The binder covers a mostly helical surface of a plasmid stabilization system protein from Burkholderiaceae, where acidic side chains lie among nonpolar ones beside a strand near the N-terminus. The binder itself is a 91-residue minibinder that meets this surface mainly through its β-strands. All structures and binding outcomes described here are computed rather than measured.

Target sequence: MTIVDVADSFTESLDAIEAFMFVQDEGSAARRSDQLEGEIVELVARLENYPKFGRRADFYAVTSAASQAWLRQVEQLAAQAQLLEFRESVLSAHLILYACSDSRVVLLSIRHEREAKYGPDAV

Starting binder, which serves as the first lead: MVTLEYPDDTSVIIFSPSEITVILKGQRAEARRDGEHYVADFKDGDDEWRVRIRVMSAIEEGDYYVLRVLIRIRRGKDTKHYLETVRVKIQ

Structure prediction before any mutation:
């Protein structure tokens, strides 16, 4: 059974997504938030059994200095924890970036599928 | 029991997988079951707060439950999420 943890960066990005849901369409925001929560719960359960289920992440196309700095911090943290793979899981409208090994997963960030990148430039 | 403390004088007290109390700015409520969630609502002036807890898993280890909980604290349109793993002694 794989341990699935969550980084502060993940909860920060999730909070931003929920704020954006309200800006986008206040009338549907609660329903969309509940659907996303359910998808995250199911993903955590899946990753506990199949940590490498997600596809390999490709974020070398990061263009801003802020996004590059954020990515380097994430890579350094994952390396210190011996989490040597970055992967992403696809939800109905979102992508989740995580770092993993055979026995551990750390959720790192979430973005809407229309966003090109994770980190401080995402919404 | 385990007490989780959050900003804005907010505490979530977990006695078991099904018995959860929330304290927010001095107001206390037992969280009520609502589908997959435990929910407590509060008013503080013009602000409406909702604390929502989902017990994602509960595994017995000896004399303890090991719980993974997702906590959402919402003030109006501002939402914060916390994912916690806690150990709660079985009574």
């Amino acid at each position: 059974m794989t341990i699935v943890d969550v980084a502060d960066s993940f909860t920060e990005s999730l909070d931003a997504i929920e704020a954006f849901m309200f800006v986008q369409d206040e009338g549907s925001a609660a329903r969309r938030s509940d659907q996303l929560e359910g998808e995250i719960v199911e993903l955590v359960a899946r990753l506990e059994n199949y940590p490498k289920f997600g596809r390999r992440a490709d974020f070398y196309a990061v263009t801003s200095a802020a996004s590059q700095a954020w990515l380097r911090q994430v890579e350094q943290l994952a390396a210190q924890a011996q989490l040597l793979e970055f992967r992403e899981s696809v939800l109905s409208a979102h992508l989740i970036l995580y770092a993993c090994s055979d026995s551990r997963v750390v959720l790192l960030s979430i973005r809407h599928e229309r966003e090109a990148k994770y980190g401080p430039d995402a919404v | 029991m385990v007490t989780l403390e959050y900003p804005d004088d907010t505490s979530v007290i977990i006695f078991s997988p099904s018995e959860i109390t929330v304290i927010l700015k001095g107001q206390r409520a037992e969280a009520r079951r609502d589908g997959e969630h435990y929910v407590a609502d509060f008013k503080d002036g013009d602000d409406e707060w909702r604390v929502r807890i989902r017990v994602m898993s509960a595994i017995e280890e000896g004399d303890y439950y090991v719980l993974r909980v997702l906590i959402r604290i919402r003030r109006g349109k501002d939402t914060k999420h916390y994912l916690e793993t806690v150990r709660v002694k079985i009574q």

The first step is p.His81Pro. In binder strand 9, His81 rests against target Leu14 and Glu18 and hydrogen-bonds to Asp15 and Glu18, with a backbone bond to Asp15 as well. With this edit, the binder may well bind far less avidly, the prediction suggests. No reliable complex emerges. Proline lacks both a backbone NH and a polar side chain, so it probably cannot sustain those bonds.

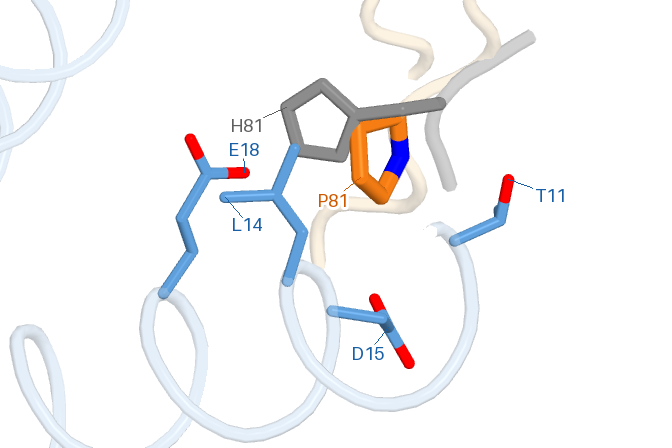
Close-up of p.His81Pro, with the old side chain gray, the new one orange, and target Thr11, Leu14, Asp15 and Glu18 blue. The close-ups each come from a single predicted structure, whose polar contacts are dashed; only those that persist from model to model count as bonds in the text.

Next door, p.Lys80Glu replaces a lysine that only grazes target Asp15. With the current lead as the baseline, the edit sharply lowers predicted affinity. The variant cannot be placed on the target with confidence. So little contact is at stake that repulsion from the acidic surface is the likelier cause.

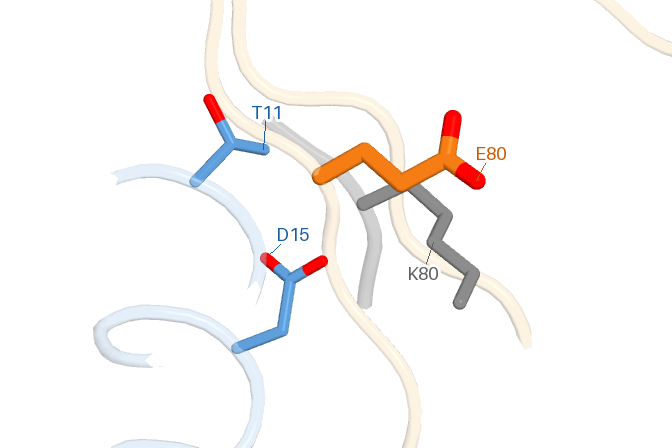
The p.Lys80Glu edit beside target Thr11 and Asp15.

In strand 7, p.Arg54His changes an arginine that forms a salt bridge with target Glu37 and lies against Val41. The variant's computed affinity, compared with that of the current lead, seems far lower. Its binding position is uncertain. Histidine, shorter and mostly neutral, is presumably a poor partner for Glu37.

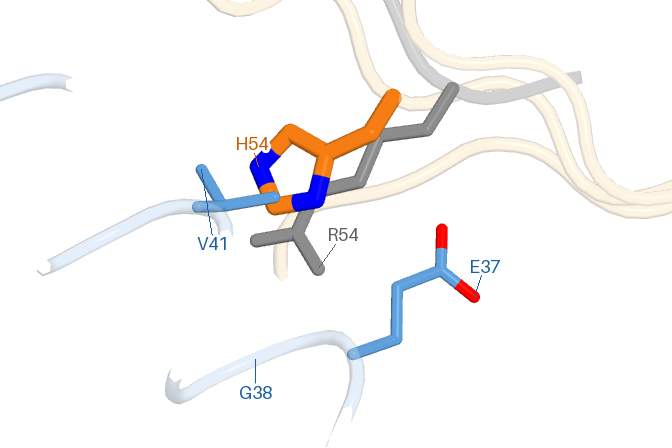
The p.Arg54His edit with target Glu37, Gly38 and Val41.

Along the same strand, p.Met56Leu alters a residue that nestles against target Val41 and Val44. With leucine, the binder is expected to bind much less avidly. No dependable arrangement is found. Both residues are nonpolar, so shape may be responsible, with branched leucine fitting less readily than flexible methionine.

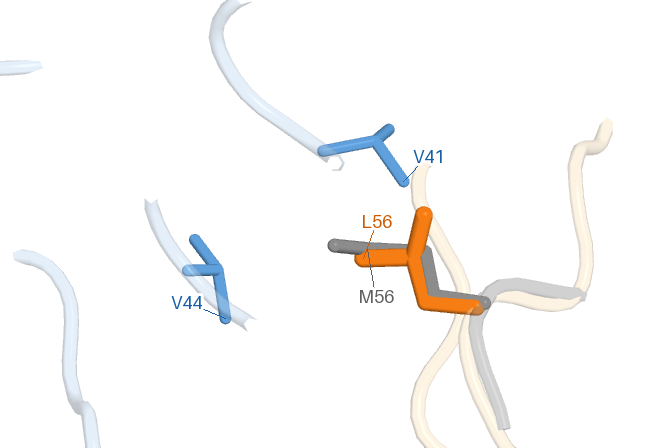
The p.Met56Leu variant laid onto the earlier design's pose, with target Val41 and Val44.

The edit p.His81Gln returns to the histidine that meets target Leu14, Asp15 and Glu18. Relative to the current lead, it greatly lowers modelled affinity. The complex is again poorly defined. Glutamine can form hydrogen bonds, which suggests that polarity alone does not replace the ring's geometry.

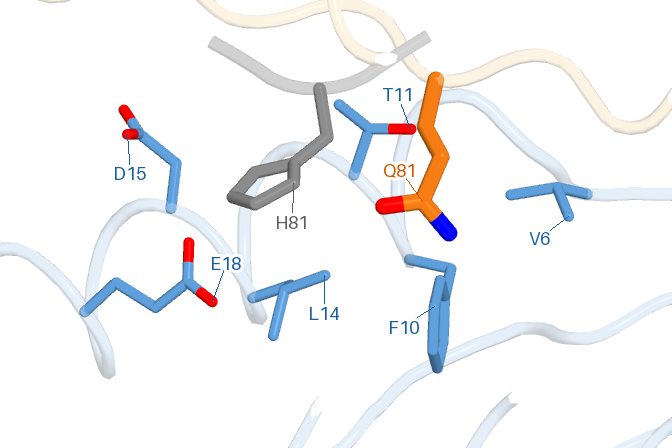
The p.His81Gln edit among target Val6, Phe10, Thr11, Leu14, Asp15 and Glu18.

Also in strand 9, p.Thr79Pro replaces a threonine that just brushes target Asp15 and Glu18. This variant's predicted affinity appears far higher than that of the current lead. Pro79 settles against target Asp15, Glu18 and Ala19, while binder Arg72 gains a salt bridge to Glu18. The ring may supply a snug surface and stiffen the backbone in a suitable shape. This edit is carried forward.

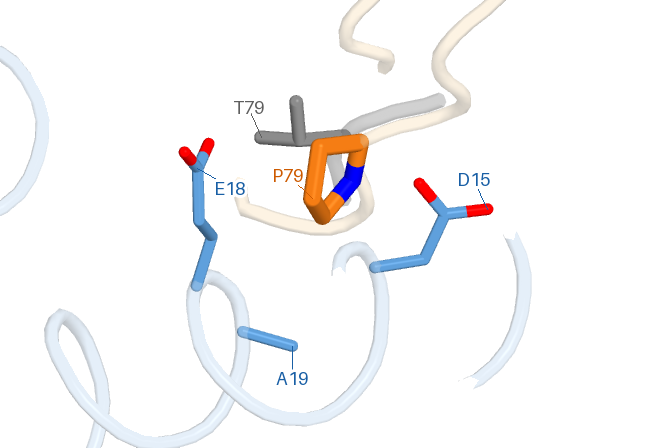
The p.Thr79Pro edit with target Asp15, Glu18 and Ala19.

The next step is p.His81Asn. In the current lead, His81 touches target Thr11 in addition to Leu14, Asp15 and Glu18. With asparagine, the modelled binder may well bind far less avidly. The hydrogen bonds and the Leu14 contact survive, but packing against Thr11 and Glu18 disappears, and binder Pro79 no longer rests on Asp15. Taken with proline and glutamine, this implies that histidine matters for its shape as well as its hydrogen bonds.

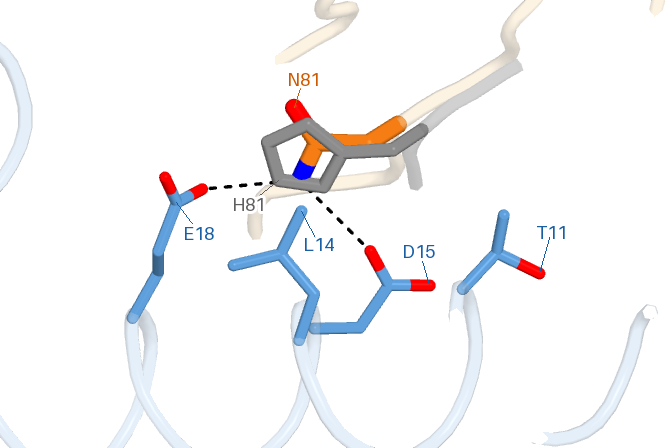
The p.His81Asn edit with target Thr11, Leu14, Asp15 and Glu18.

Further along strand 9, p.Leu83Arg changes a leucine in contact with target Val6. Against the current lead, the edit steeply lowers computed affinity. The prediction yields no trustworthy placement. A long, charged side chain is probably costly to bury in this largely nonpolar patch.

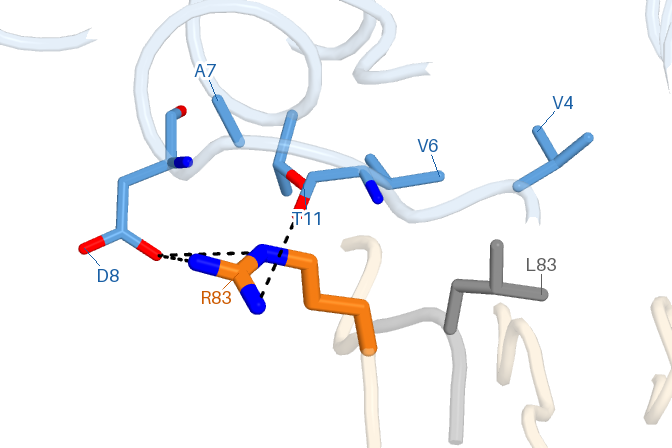
The p.Leu83Arg edit near target Val4, Val6, Ala7, Asp8 and Thr11.

In strand 8, p.Arg68Trp replaces an arginine that hydrogen-bonds to the backbone of target Val4 and pairs with Glu48. The variant's expected affinity seems far below that of the current lead. Trp68 trades these polar links for packing against Val4 and Val44. Binder Arg54 also loses its salt bridge to target Glu37, and binder Met56 its contact with Val44, so the bulky ring may be disturbing the surrounding interface.

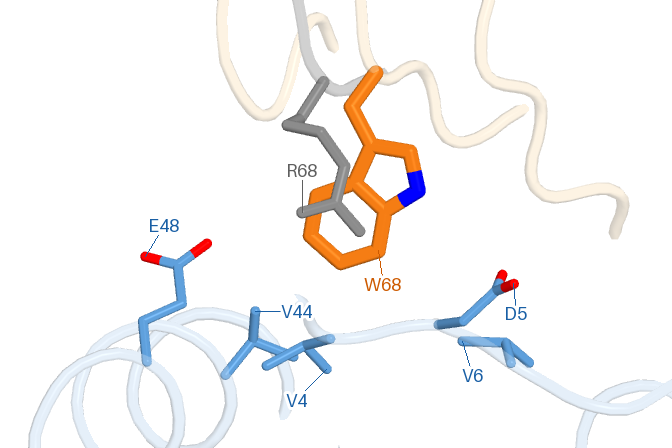
The p.Arg68Trp edit with target Val4, Asp5, Val6, Val44 and Glu48.

The edit p.Arg68Lys changes the same arginine, with its links to target Val4 and Glu48. With lysine, the binder is predicted to bind more avidly. Lys68 keeps the hydrogen bond to the Val4 backbone but shows no salt bridge in this model, so the contacts do not explain the gain. The edit joins Pro79 in the current lead.

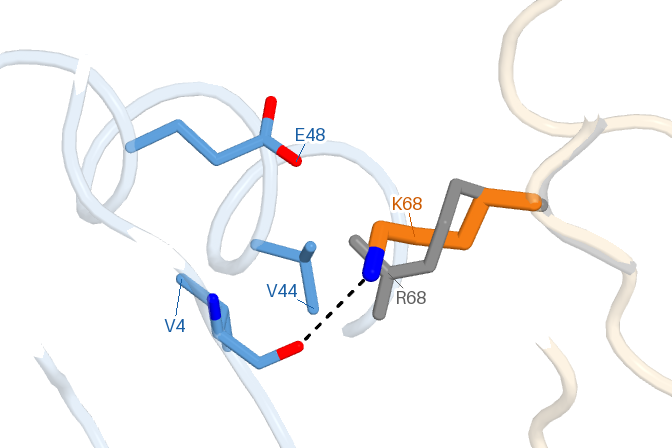
The p.Arg68Lys edit with target Val4, Val44 and Glu48.

In a binder loop, p.Lys77Asp reverses the charge of a lysine that lies along target Phe22 and Glu26 and forms a salt bridge with the latter. With the current lead as the baseline, this lowers predicted affinity. Asp77 sits close to Glu26, probably turning an attraction into a repulsion.

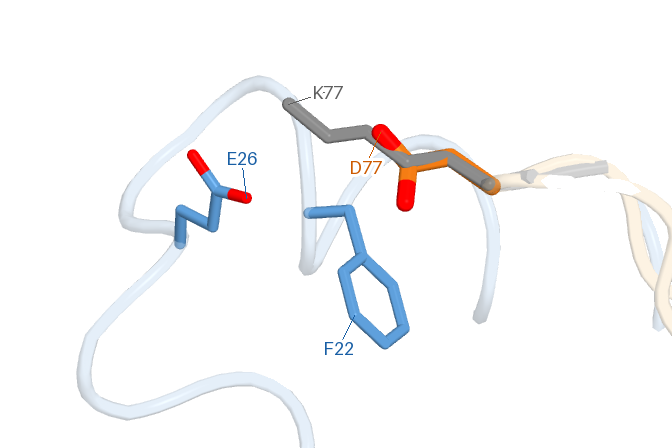
The p.Lys77Asp edit beside target Phe22 and Glu26.

Back in strand 7, p.Arg52Ser replaces an arginine that forms salt bridges with target Asp34 and Glu37. Seemingly, the variant's computed affinity is far lower than the current lead's. Ser52 makes no lasting contact with the target. Binder Arg72 picks up a bridge to Asp34, but this apparently cannot make up for a long cation serving both acids.

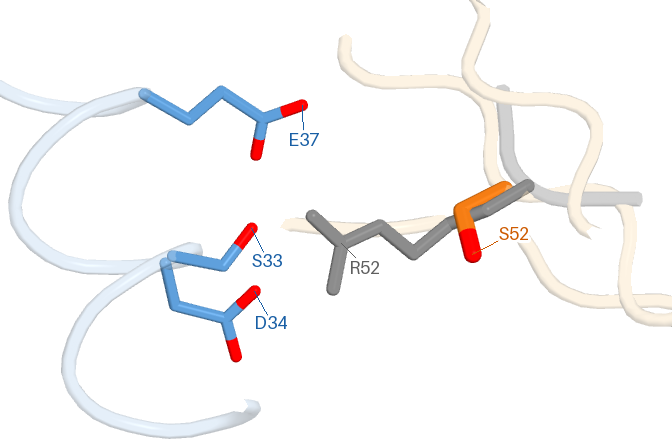
The p.Arg52Ser edit with target Ser33, Asp34 and Glu37.

The edit p.Leu83Phe revisits the leucine that touches target Val6. With phenylalanine, the binder may well bind more avidly, according to the model. Phe83 reaches target Val6, Phe10, Thr11 and Ile40, although binder Lys68 and Arg72 give up their hydrogen bonds to target Val4 and Ser33, respectively. The flat ring may suit this nonpolar patch better than branched leucine does. This edit is also kept.

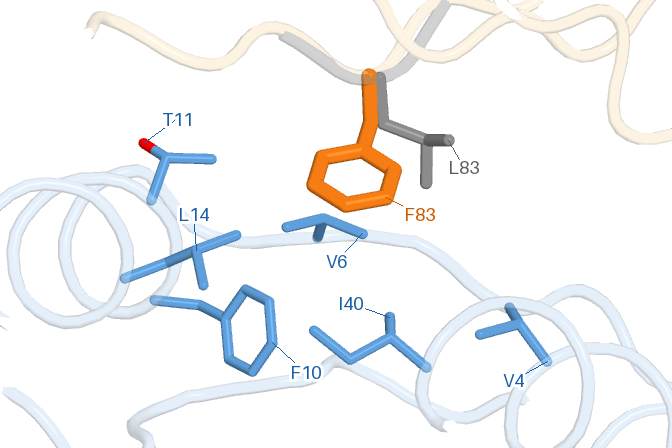
The p.Leu83Phe edit among target Val4, Val6, Phe10, Thr11, Leu14 and Ile40.

The following step, p.Phe83Ala, removes that ring from its place against target Val6, Phe10, Thr11 and Ile40. The edit keeps predicted affinity at about the level of the current lead. Ala83 touches only Val6, and the interface shifts. Binder Arg52 gains contacts with target Glu18, Ser33 and Glu37, whereas binder Met56 leaves Val44, Leu70 leaves Glu37, and His81 loses its hydrogen bond to Glu18. These changes may offset one another, so bulk alone cannot explain the preferences here. Phe83 stays in the lead.

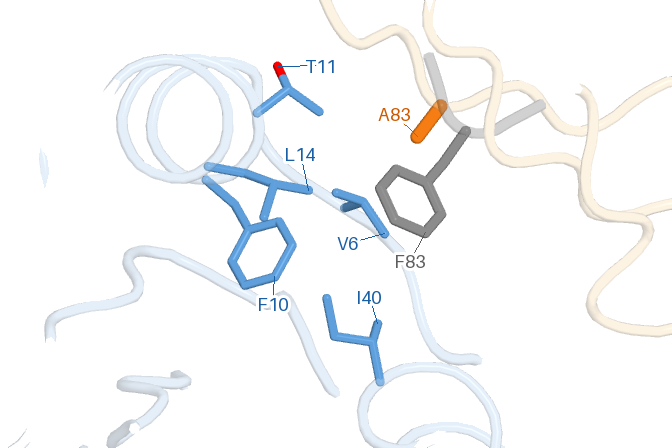
The p.Phe83Ala edit with target Val6, Phe10, Thr11, Leu14 and Ile40.

In strand 8, p.Lys68Tyr replaces a lysine that now forms a salt bridge with target Glu48. The variant's modelled affinity seems about the same as that of the current lead. Tyr68 hydrogen-bonds to the backbone of target Val4 and leans on Val44, which binder Met56 no longer touches. Unlike tryptophan, tyrosine retains a polar link, which may make the exchange an even one. The lead keeps Lys68.

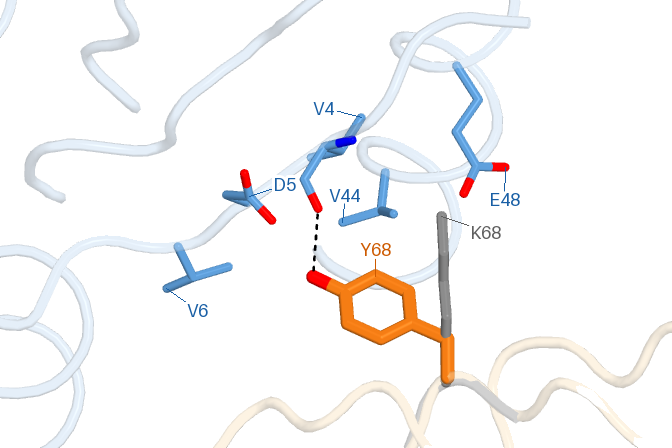
The p.Lys68Tyr edit with target Val4, Asp5, Val6, Val44 and Glu48.

On the same strand, p.Arg74Trp changes an arginine that, in the current lead, only skims target Phe22. With tryptophan, the binder is expected to bind less avidly. Trp74 finds no stable partner. Binder Lys68 and Arg72 regain their hydrogen bonds to target Val4 and Ser33, while binder Pro79 loses its contact with Asp15. The contacts give no clear explanation, though removing a positive charge near an acidic surface may contribute.

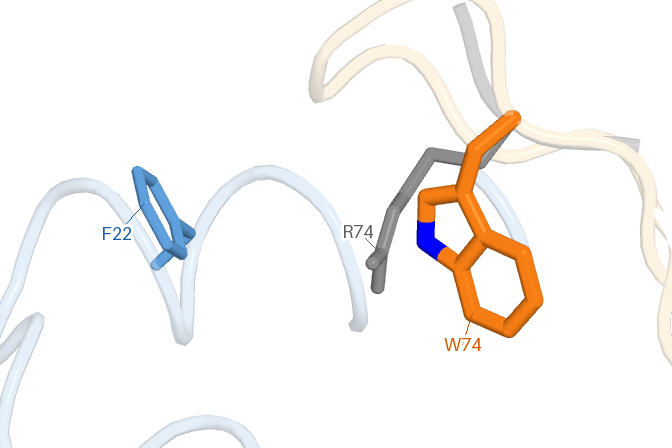
The p.Arg74Trp edit beside target Phe22.

The best design overall carries p.Arg68Lys, p.Thr79Pro and p.Leu83Phe. It is predicted to bind far better than the starting binder, and its interface is modelled with confidence.

Final sequence: MVTLEYPDDTSVIIFSPSEITVILKGQRAEARRDGEHYVADFKDGDDEWRVRIRVMSAIEEGDYYVLKVLIRIRRGKDPKHYFETVRVKIQ

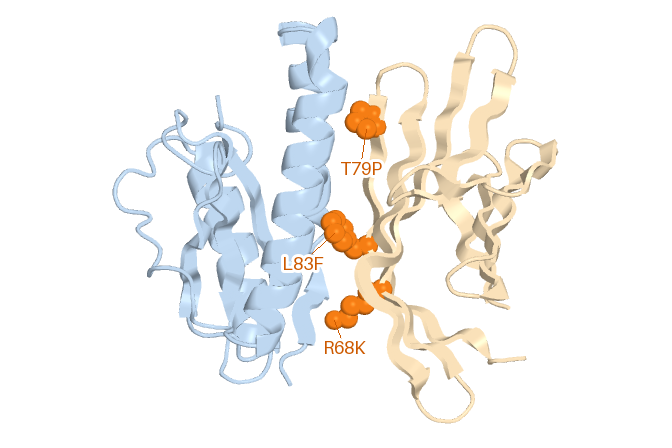
The whole final complex, with the target pale blue, the binder pale orange, and the side chains that differ from the start as orange spheres.

Against this target, the predictions favor long, positively charged side chains facing the acids. Binder Arg52 pairs with target Asp34 and Glu37, Arg54 with Glu37, and Lys77 with Glu26. Binder Arg72 pairs with Glu18, although no edit tests it. Elsewhere the predictions favor particular shapes: binder Met56 against target Val41 and Val44, Pro79 against Asp15 and Ala19, and His81 combining packing and hydrogen bonds around Leu14, Asp15 and Glu18.

Binder positions 68 and 83 allow more choice. Lysine or tyrosine serves at 68, where arginine does less well than lysine and tryptophan does poorly. At 83, phenylalanine outperforms leucine and is roughly matched by alanine, while arginine is strongly disfavored. The predictions also argue against acidic residues at 77 or 80, shorter uncharged residues at 52 or 54, tryptophan at 74, and even seemingly mild replacements of Met56 or His81.